# Fitting a minibinder to an HNH nuclease domain

The site poses a mixed chemical problem: leucines, prolines and tryptophans lie beside charged side chains and backbone groups that need hydrogen-bond partners. A binder has to cover the greasy surface without stranding the polar atoms. The target is an HNH nuclease domain-containing protein from Gammaproteobacteria, and the binder has 91 residues.

Target sequence: MEAAHLVPFAESQDDRPVNGIALTPNLHWAMDNLLIAPGPDHRWHVSPSVDALVPDSRWLCELDRQPLVLPRDPRWQPDRDALAWRLDQLRC

Starting binder: MSEEELIEEFREIAKRANGKAAFKINPEKNTATIFIIDGRVTALGSASKEDIDAIDEMEEEFAEHFENPEFVALAFKAFKEFVKEEFGLSQ

Structure prediction before any mutation:
């Protein structure tokens, strides 16, 4: 699993607007634990087990099958095979 | 827009953000990926280490799809700093 580095949120300092970004460790956590994954159909897929595994899981369940917007430039598009591999890892 | 108004908008966006962002590194491929969720809009983009200087072009495309382009700008500012730290870049 790749290491993730999150920019801290909520240490609001009025003279540093970049510190106001809402980074949600819950999104990182959900992806790292295979509860959600983007698919090659360019949609979010949510594990059917999420209600049993995650307290307060409504925001995850609401992602299910939501379309992903991808950039037009192929340089920015994720590898379709990597998306398919990741989706295959999703918790059942 | 005045500087004071811009700062106040950043504070209000940060306090009331429904948006979520996540950043990931794939060290085997030297890619960095950004995920942005704001309301009903979700987006995903990946950049290789060689393309990092052009990430502003990806941000421009993302901003076209979101109701809150200010959140997109903040997320990409953080993403660019994250990418520079993780790839060991000084610029």
């Amino acid at each position: 699993m790749e290491a993730a580095h999150l920019v801290p949120f909520a240490e609001s300092q009025d003279d540093r607007p970049v510190n106001g970004i809402a980074l949600t460790p819950n999104l990182h956590w959900a992806m790292d634990n295979l509860l959600i994954a983007p698919g090659p159909d360019h949609r979010w897929h949510v594990s059917p087990s999420v209600d049993a595994l995650v307290p307060d899981s409504r925001w995850l369940c609401e992602l299910d099958r939501q379309p992903l917007v991808l950039p037009r430039d192929p340089r920015w598009q994720p590898d379709r095979d990597a998306l398919a591999w990741r989706l295959d890892q999703l918790r059942c | 827009m005045s500087e004071e108004e811009l700062i106040e908008e950043f504070r209000e966006i940060a306090k009331r953000a429904n948006g979520k962002a996540a950043f990931k590194i794939n060290p085997e491929k030297n890619t960095a990926t950004i995920f942005i969720i704001d309301g009903r809009v979700t987006a995903l983009g990946s950049a290789s280490k060689e393309d990092i200087d052009a990430i502003d072009e990806m941000e421009e495309e993302f901003a076209e799809h979101f109701e809150n382009p200010e959140f997109v700008a903040l997320a990409f500012k953080a993403f660019k700093e994250f990418v520079k730290e993780e790839f060991g870049l000084s610029q």

All structures and binding effects here are computed rather than measured, so experiments might tell a different story.

At the start, the binder's third strand forms backbone hydrogen bonds with target Val69 and Trp76, while its second helix lies along target Pro71 and Arg72. Each mutant is made from the best design so far, and every replacement is in the binder.

## The first two strands

The first mutant changes Ala21 to Tyr and His65 to Gln. Ala21, on the first strand, grazes target Ala22, Leu23, Leu27 and His28, while His65, on the second helix, rests against target Val69. The predicted verdict is reduced binding, and the pair is dropped. No reliable pose emerges. Tyrosine may be too bulky here, but either replacement could be responsible.

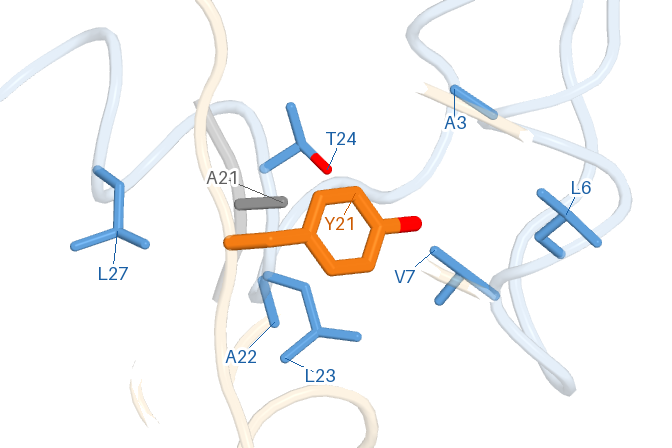
Ala21 to Tyr near target Ala22, Leu23 and Leu27, with the old side chain gray, the new one orange and target residues blue. These views use one predicted model apiece and draw its polar contacts as dashes; a bond that most other predictions lack is treated as absent in the text.

Phe35 to Thr removes a second-strand ring that contacts target Met31, Pro38 and Trp44. Modelling suggests better binding to the target, and the replacement is kept. Threonine retains only the Trp44 contact, but the binder shifts and its Ala21 gains a backbone hydrogen bond to target Thr24. A smaller, strand-favoring side chain may let the sheet settle more comfortably.

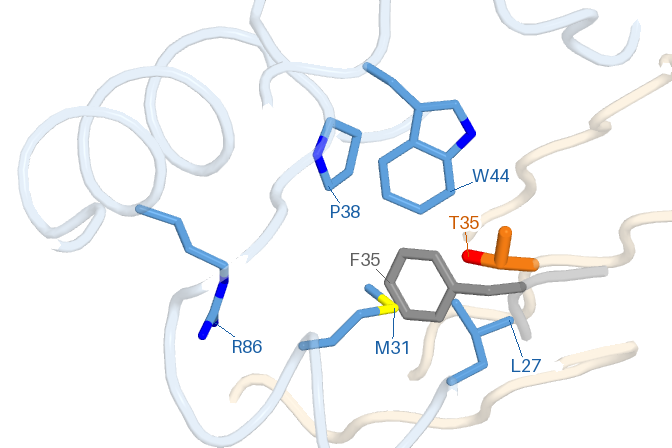
Phe35 to Thr among target Met31, Pro38 and Trp44.

## The third strand and the helices

Gly45 to Arg adds a long side chain where the third strand brushes target Pro71 and Trp76. In this binder, it is predicted to reduce binding sharply, so glycine stays. The mutant cannot be placed with confidence, perhaps because arginine has no room there.

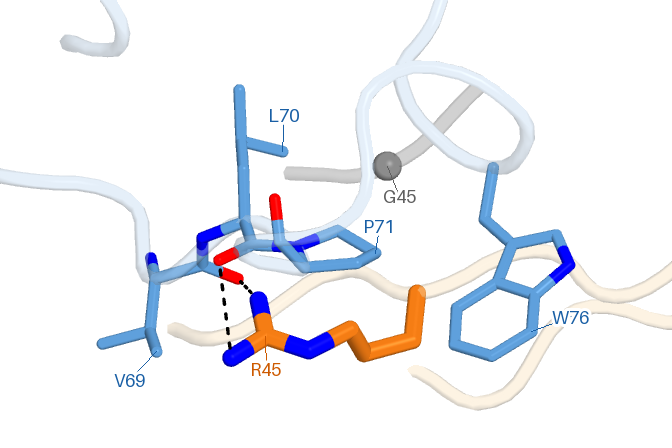
Gly45 to Arg beside target Pro71 and Trp76.

Phe82 to Asn and Glu86 to Lys alter third-helix residues that have no lasting target contact. Predicted binding is diminished, and neither is kept. The pose is uncertain and the contacts offer no explanation, though losing phenylalanine might loosen the binder's own fold.

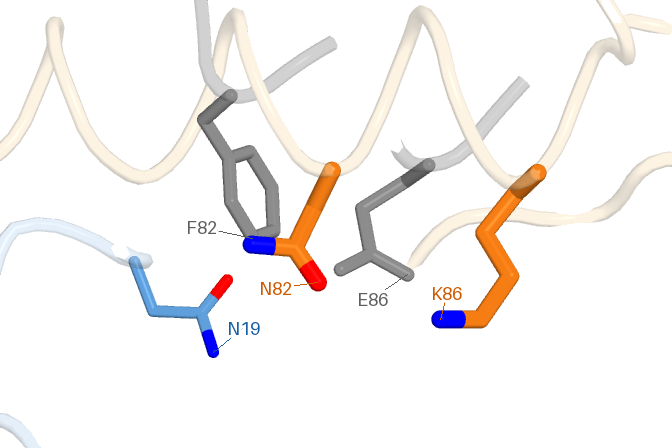
Phe82 to Asn and Glu86 to Lys, laid onto the earlier design's pose, near target Asn19.

Gly45 to Tyr revisits the spot beside target Pro71 and Trp76, together with Leu74 to Trp at a third-helix position that currently has no steady target partner. The computed verdict is greatly reduced binding, and both are discarded. No dependable pose is found. Crowding at position 45 would fit both this result and the arginine one, although tryptophan may contribute.

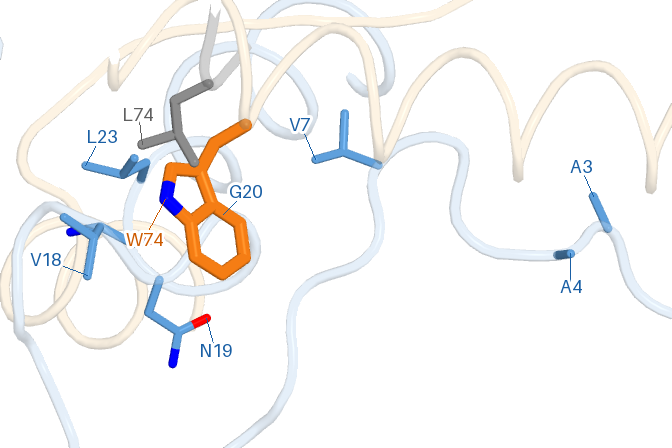
Leu74 to Trp near target Val18, Asn19, Gly20 and Leu23.

Ala47 to Gly removes a third-strand methyl group lying against target Trp76, while Phe62 to Lys replaces a second-helix ring on target Pro71. The calculation suggests much poorer binding, so the best design so far stands. The new contacts are uncertain. Both replacements plausibly strip nonpolar cover from the target's rings, but their effects cannot be separated.

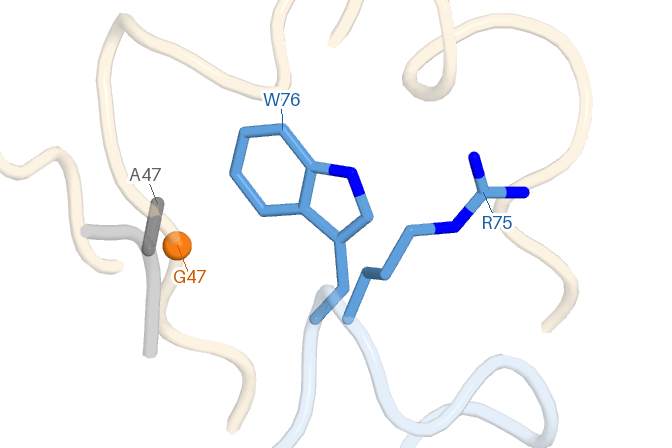
Ala47 to Gly beside target Arg75 and Trp76.

## Along the target's Val69 to Trp76 stretch

Glu61 to Asp shortens a second-helix side chain that lies against target Pro71 and Arg72 and hydrogen-bonds to the backbone of Arg72 and Asp73, despite the latter's like charge. In this binder, the change is expected to reduce binding, and glutamate stays. There is no trustworthy pose, but aspartate may be too short to reach those backbone groups.

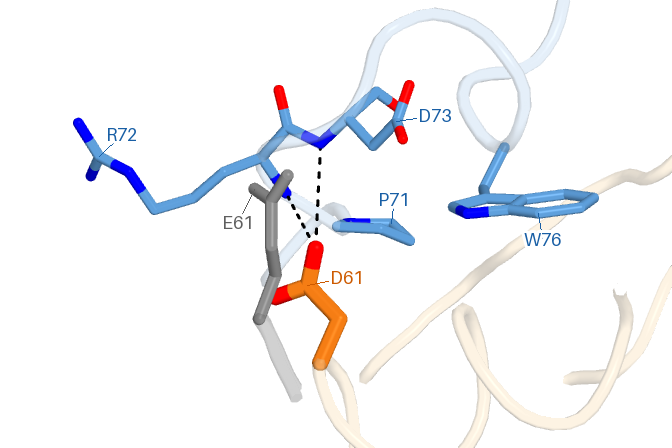
Glu61 to Asp beside target Pro71, Arg72 and Asp73.

Ala54 to Glu puts a charge on a loop residue touching target Trp76. Predicted binding is essentially preserved, and the mutant is not adopted. Glutamate keeps that contact and adds a salt bridge to target Arg75, but the pose shifts and binder Glu85 loses its bridge to target Arg16. Gain and loss may cancel.

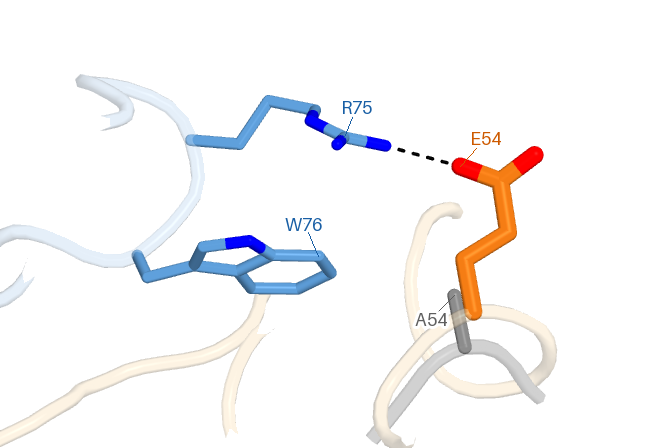
Ala54 to Glu with target Arg75 and Trp76.

Ile13 to Val, at a first-helix position without steady target contact, comes with His65 to Tyr, over target Val69. The modelled verdict is roughly unchanged binding, so neither is carried forward. Tyrosine still covers Val69 and adds a hydrogen bond to the backbone of target Leu70. That may be offset as binder Ala21 and Glu85 lose their links to target Thr24 and Arg16.

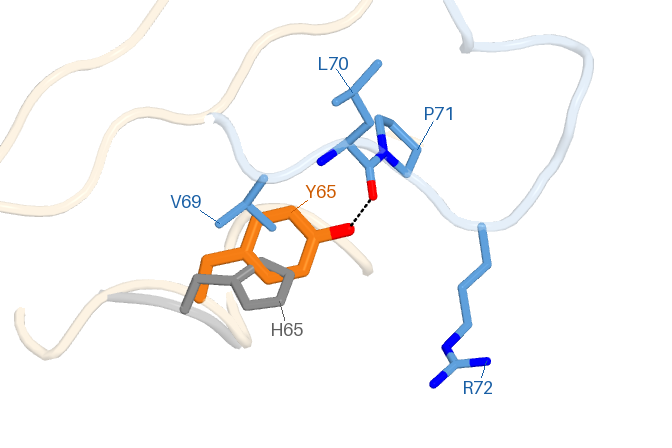
His65 to Tyr beside target Val69 and Leu70.

## The sheet and the first helix

Gly19 to Asn changes a loop residue that skims target Thr24. Modelling suggests about the same binding, and glycine remains. Asparagine finds no lasting partner, the pose moves, and binder Glu85 again parts from target Arg16, which suggests that this bridge matters little.

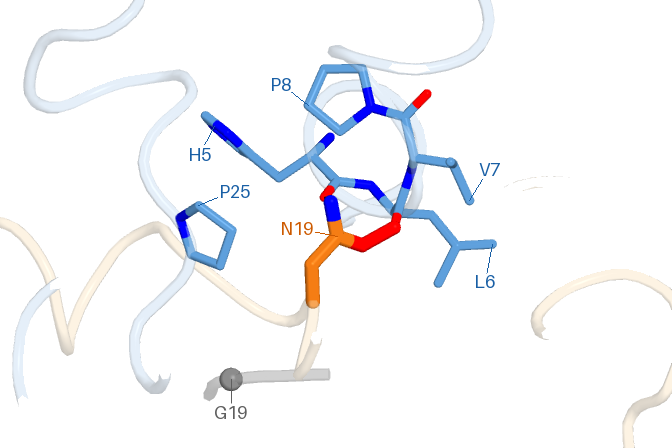
Gly19 to Asn, with the old binder laid onto the new pose, near target His5, Pro8 and Pro25.

Ala17 to Glu, at a first-helix position with no regular target contact, is paired with Leu44 to Ile. Leu44, on the third strand, nestles among target Pro38, Leu68 and Pro78 and pairs its backbone with Val69. In this binder, the combination is predicted to boost binding, and both are kept.

Isoleucine preserves those contacts and adds target Leu70, while Glu17 hydrogen-bonds to target Asn26. In the shifted pose, binder Phe82 meets target His5, while links to target Thr24 and Arg16 disappear. Fuller nonpolar packing, the new hydrogen bond or both could explain the gain.

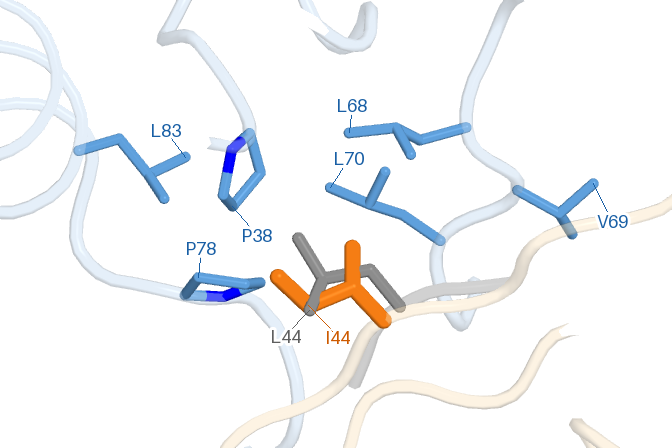
Leu44 to Ile among target Pro38, Leu68, Leu70 and Pro78.

Lys20 to Glu reverses the charge of a first-strand residue lying across target Leu27 and Trp59. Predicted binding is greatly diminished, so lysine stays. Glutamate hydrogen-bonds to target Asn26 and the Leu27 backbone but leaves Trp59, and the binder moves, separating its Phe82 from target His5. The lost packing may outweigh the new bonds in this particular pose.

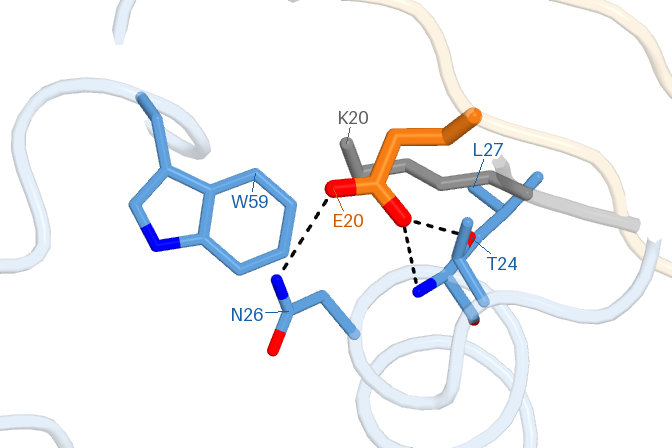
Lys20 to Glu near target Asn26, Leu27 and Trp59.

Glu3 to Asp shortens a first-helix residue touching target Leu53. The predicted verdict is much weaker binding, and it is rejected. Aspartate has no steady contact, and the pose shifts, again pulling binder Phe82 off target His5. These losses may contribute, but hardly explain so large an effect.

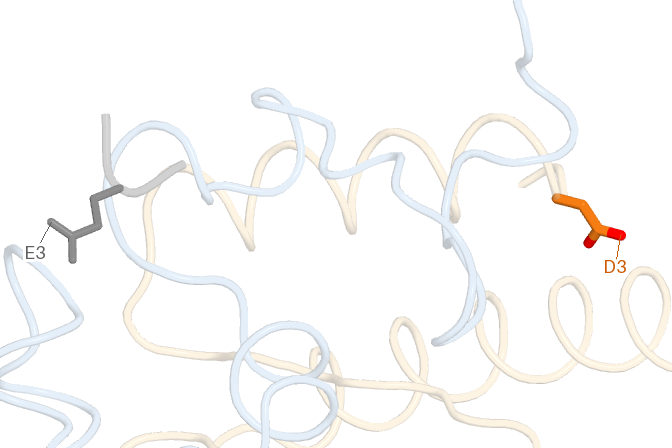
Glu3 to Asp, with the old binder laid onto the new pose and no target residue close enough to draw.

## Around the target's tryptophans

Thr42 to Ser is combined with His65 to Tyr. Thr42, on the third strand, contacts target Trp44 and Leu68, hydrogen-bonds to Trp44 and pairs its backbone with Val69, which binder His65 also touches. The calculation suggests better binding, and this becomes the best design so far.

Serine keeps threonine's contacts, and tyrosine again reaches the backbone of target Leu70. As the pose adjusts, binder Asp51 meets target Arg75 and binder Phe62 leaves target Pro71. Tyrosine brought no clear gain alongside Ile13 to Val, so the benefit may come from serine or from the combination.

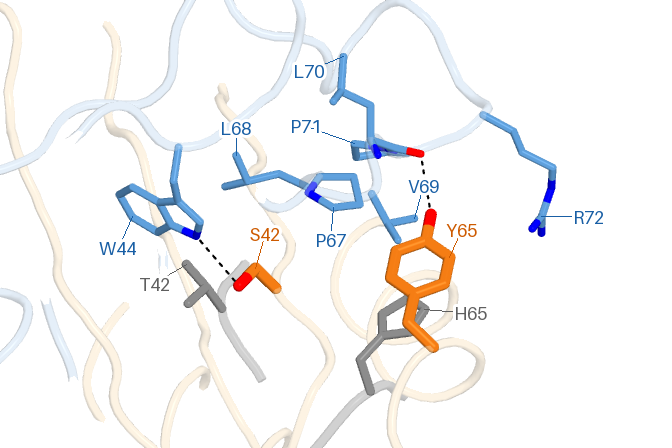
Thr42 to Ser and His65 to Tyr along target Trp44, Leu68, Val69 and Leu70.

Ala54 to Glu returns in this new background, where alanine still touches target Trp76. In this binder, it is not expected to alter binding appreciably, and alanine is retained. The salt bridge to target Arg75 forms again and the Trp76 contact holds, but binder Asp51 loses touch with Arg75. The bridge may barely repay the cost of taking the charges out of water.

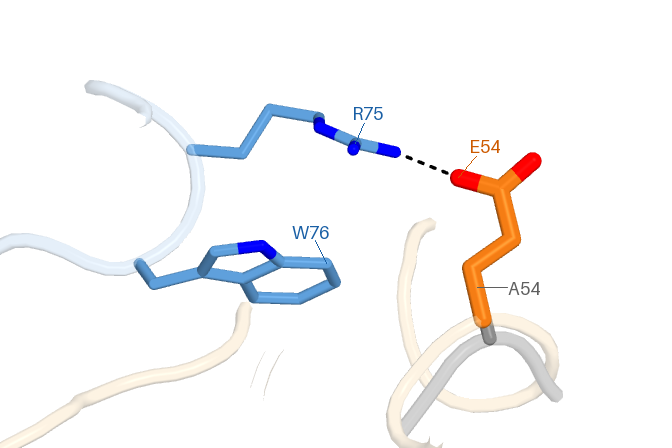
Ala54 to Glu beside target Arg75 and Trp76.

Lys20 to Glu now comes with Val41 to Leu. Lysine still lies on target Leu27 and Trp59, while Val41, on the third strand, only grazes target Val69. Modelled binding is about preserved, and the pair is not adopted. Glutamate contacts target Asn26 and Leu27, bonding to the latter's backbone, leucine remains peripheral, and binder Phe62 regains target Pro71. Glutamate's earlier penalty thus seems to depend on context, with either Leu41 or the changed background compensating.

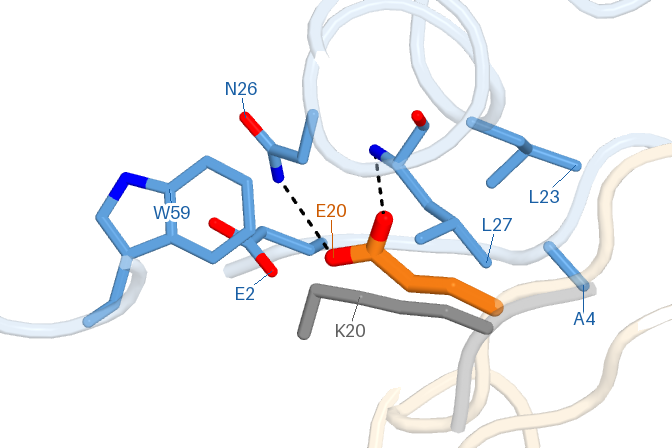
Lys20 to Glu among target Leu23, Asn26, Leu27 and Trp59.

## The whole interface

The best design overall carries Ala17 to Glu, Phe35 to Thr, Thr42 to Ser, Leu44 to Ile and His65 to Tyr. It is predicted to bind far better than the start, with moderate confidence in its modelled interface.

Final binder: MSEEELIEEFREIAKRENGKAAFKINPEKNTATITIIDGRVSAIGSASKEDIDAIDEMEEEFAEYFENPEFVALAFKAFKEFVKEEFGLSQ

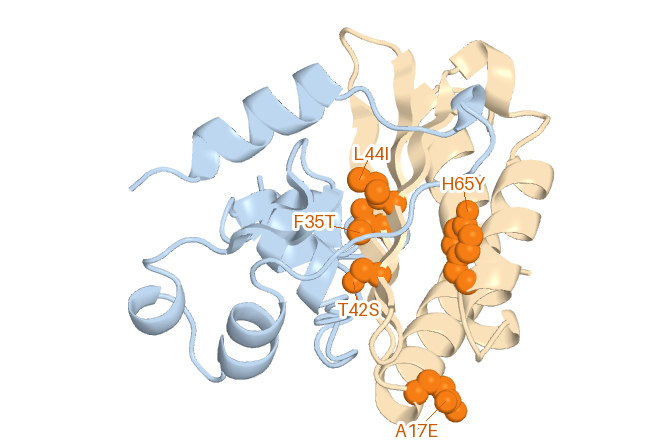
The final complex, with the target pale blue, the binder pale orange and side chains that differ from the start as orange spheres.

The predictions favor a third strand whose backbone pairs with target Val69 and Trp76, with a small hydroxyl side chain at binder position 42 and a branched nonpolar one at 44. They prefer threonine to phenylalanine at 35, the only gain traced to a single replacement. Binder Glu61 and Tyr65 supply hydrogen bonds to the target's backbone and Glu17 to target Asn26, while Ala47 and Lys20 cover target Trp76 and Trp59.

They disfavor bulk at binder Gly45, shorter acids at 3 and 61, and removing nonpolar cover at 47 and 62 together. Glutamate at 20 is risky, depending on its surroundings, and an extra salt bridge from position 54 brings no clear predicted benefit.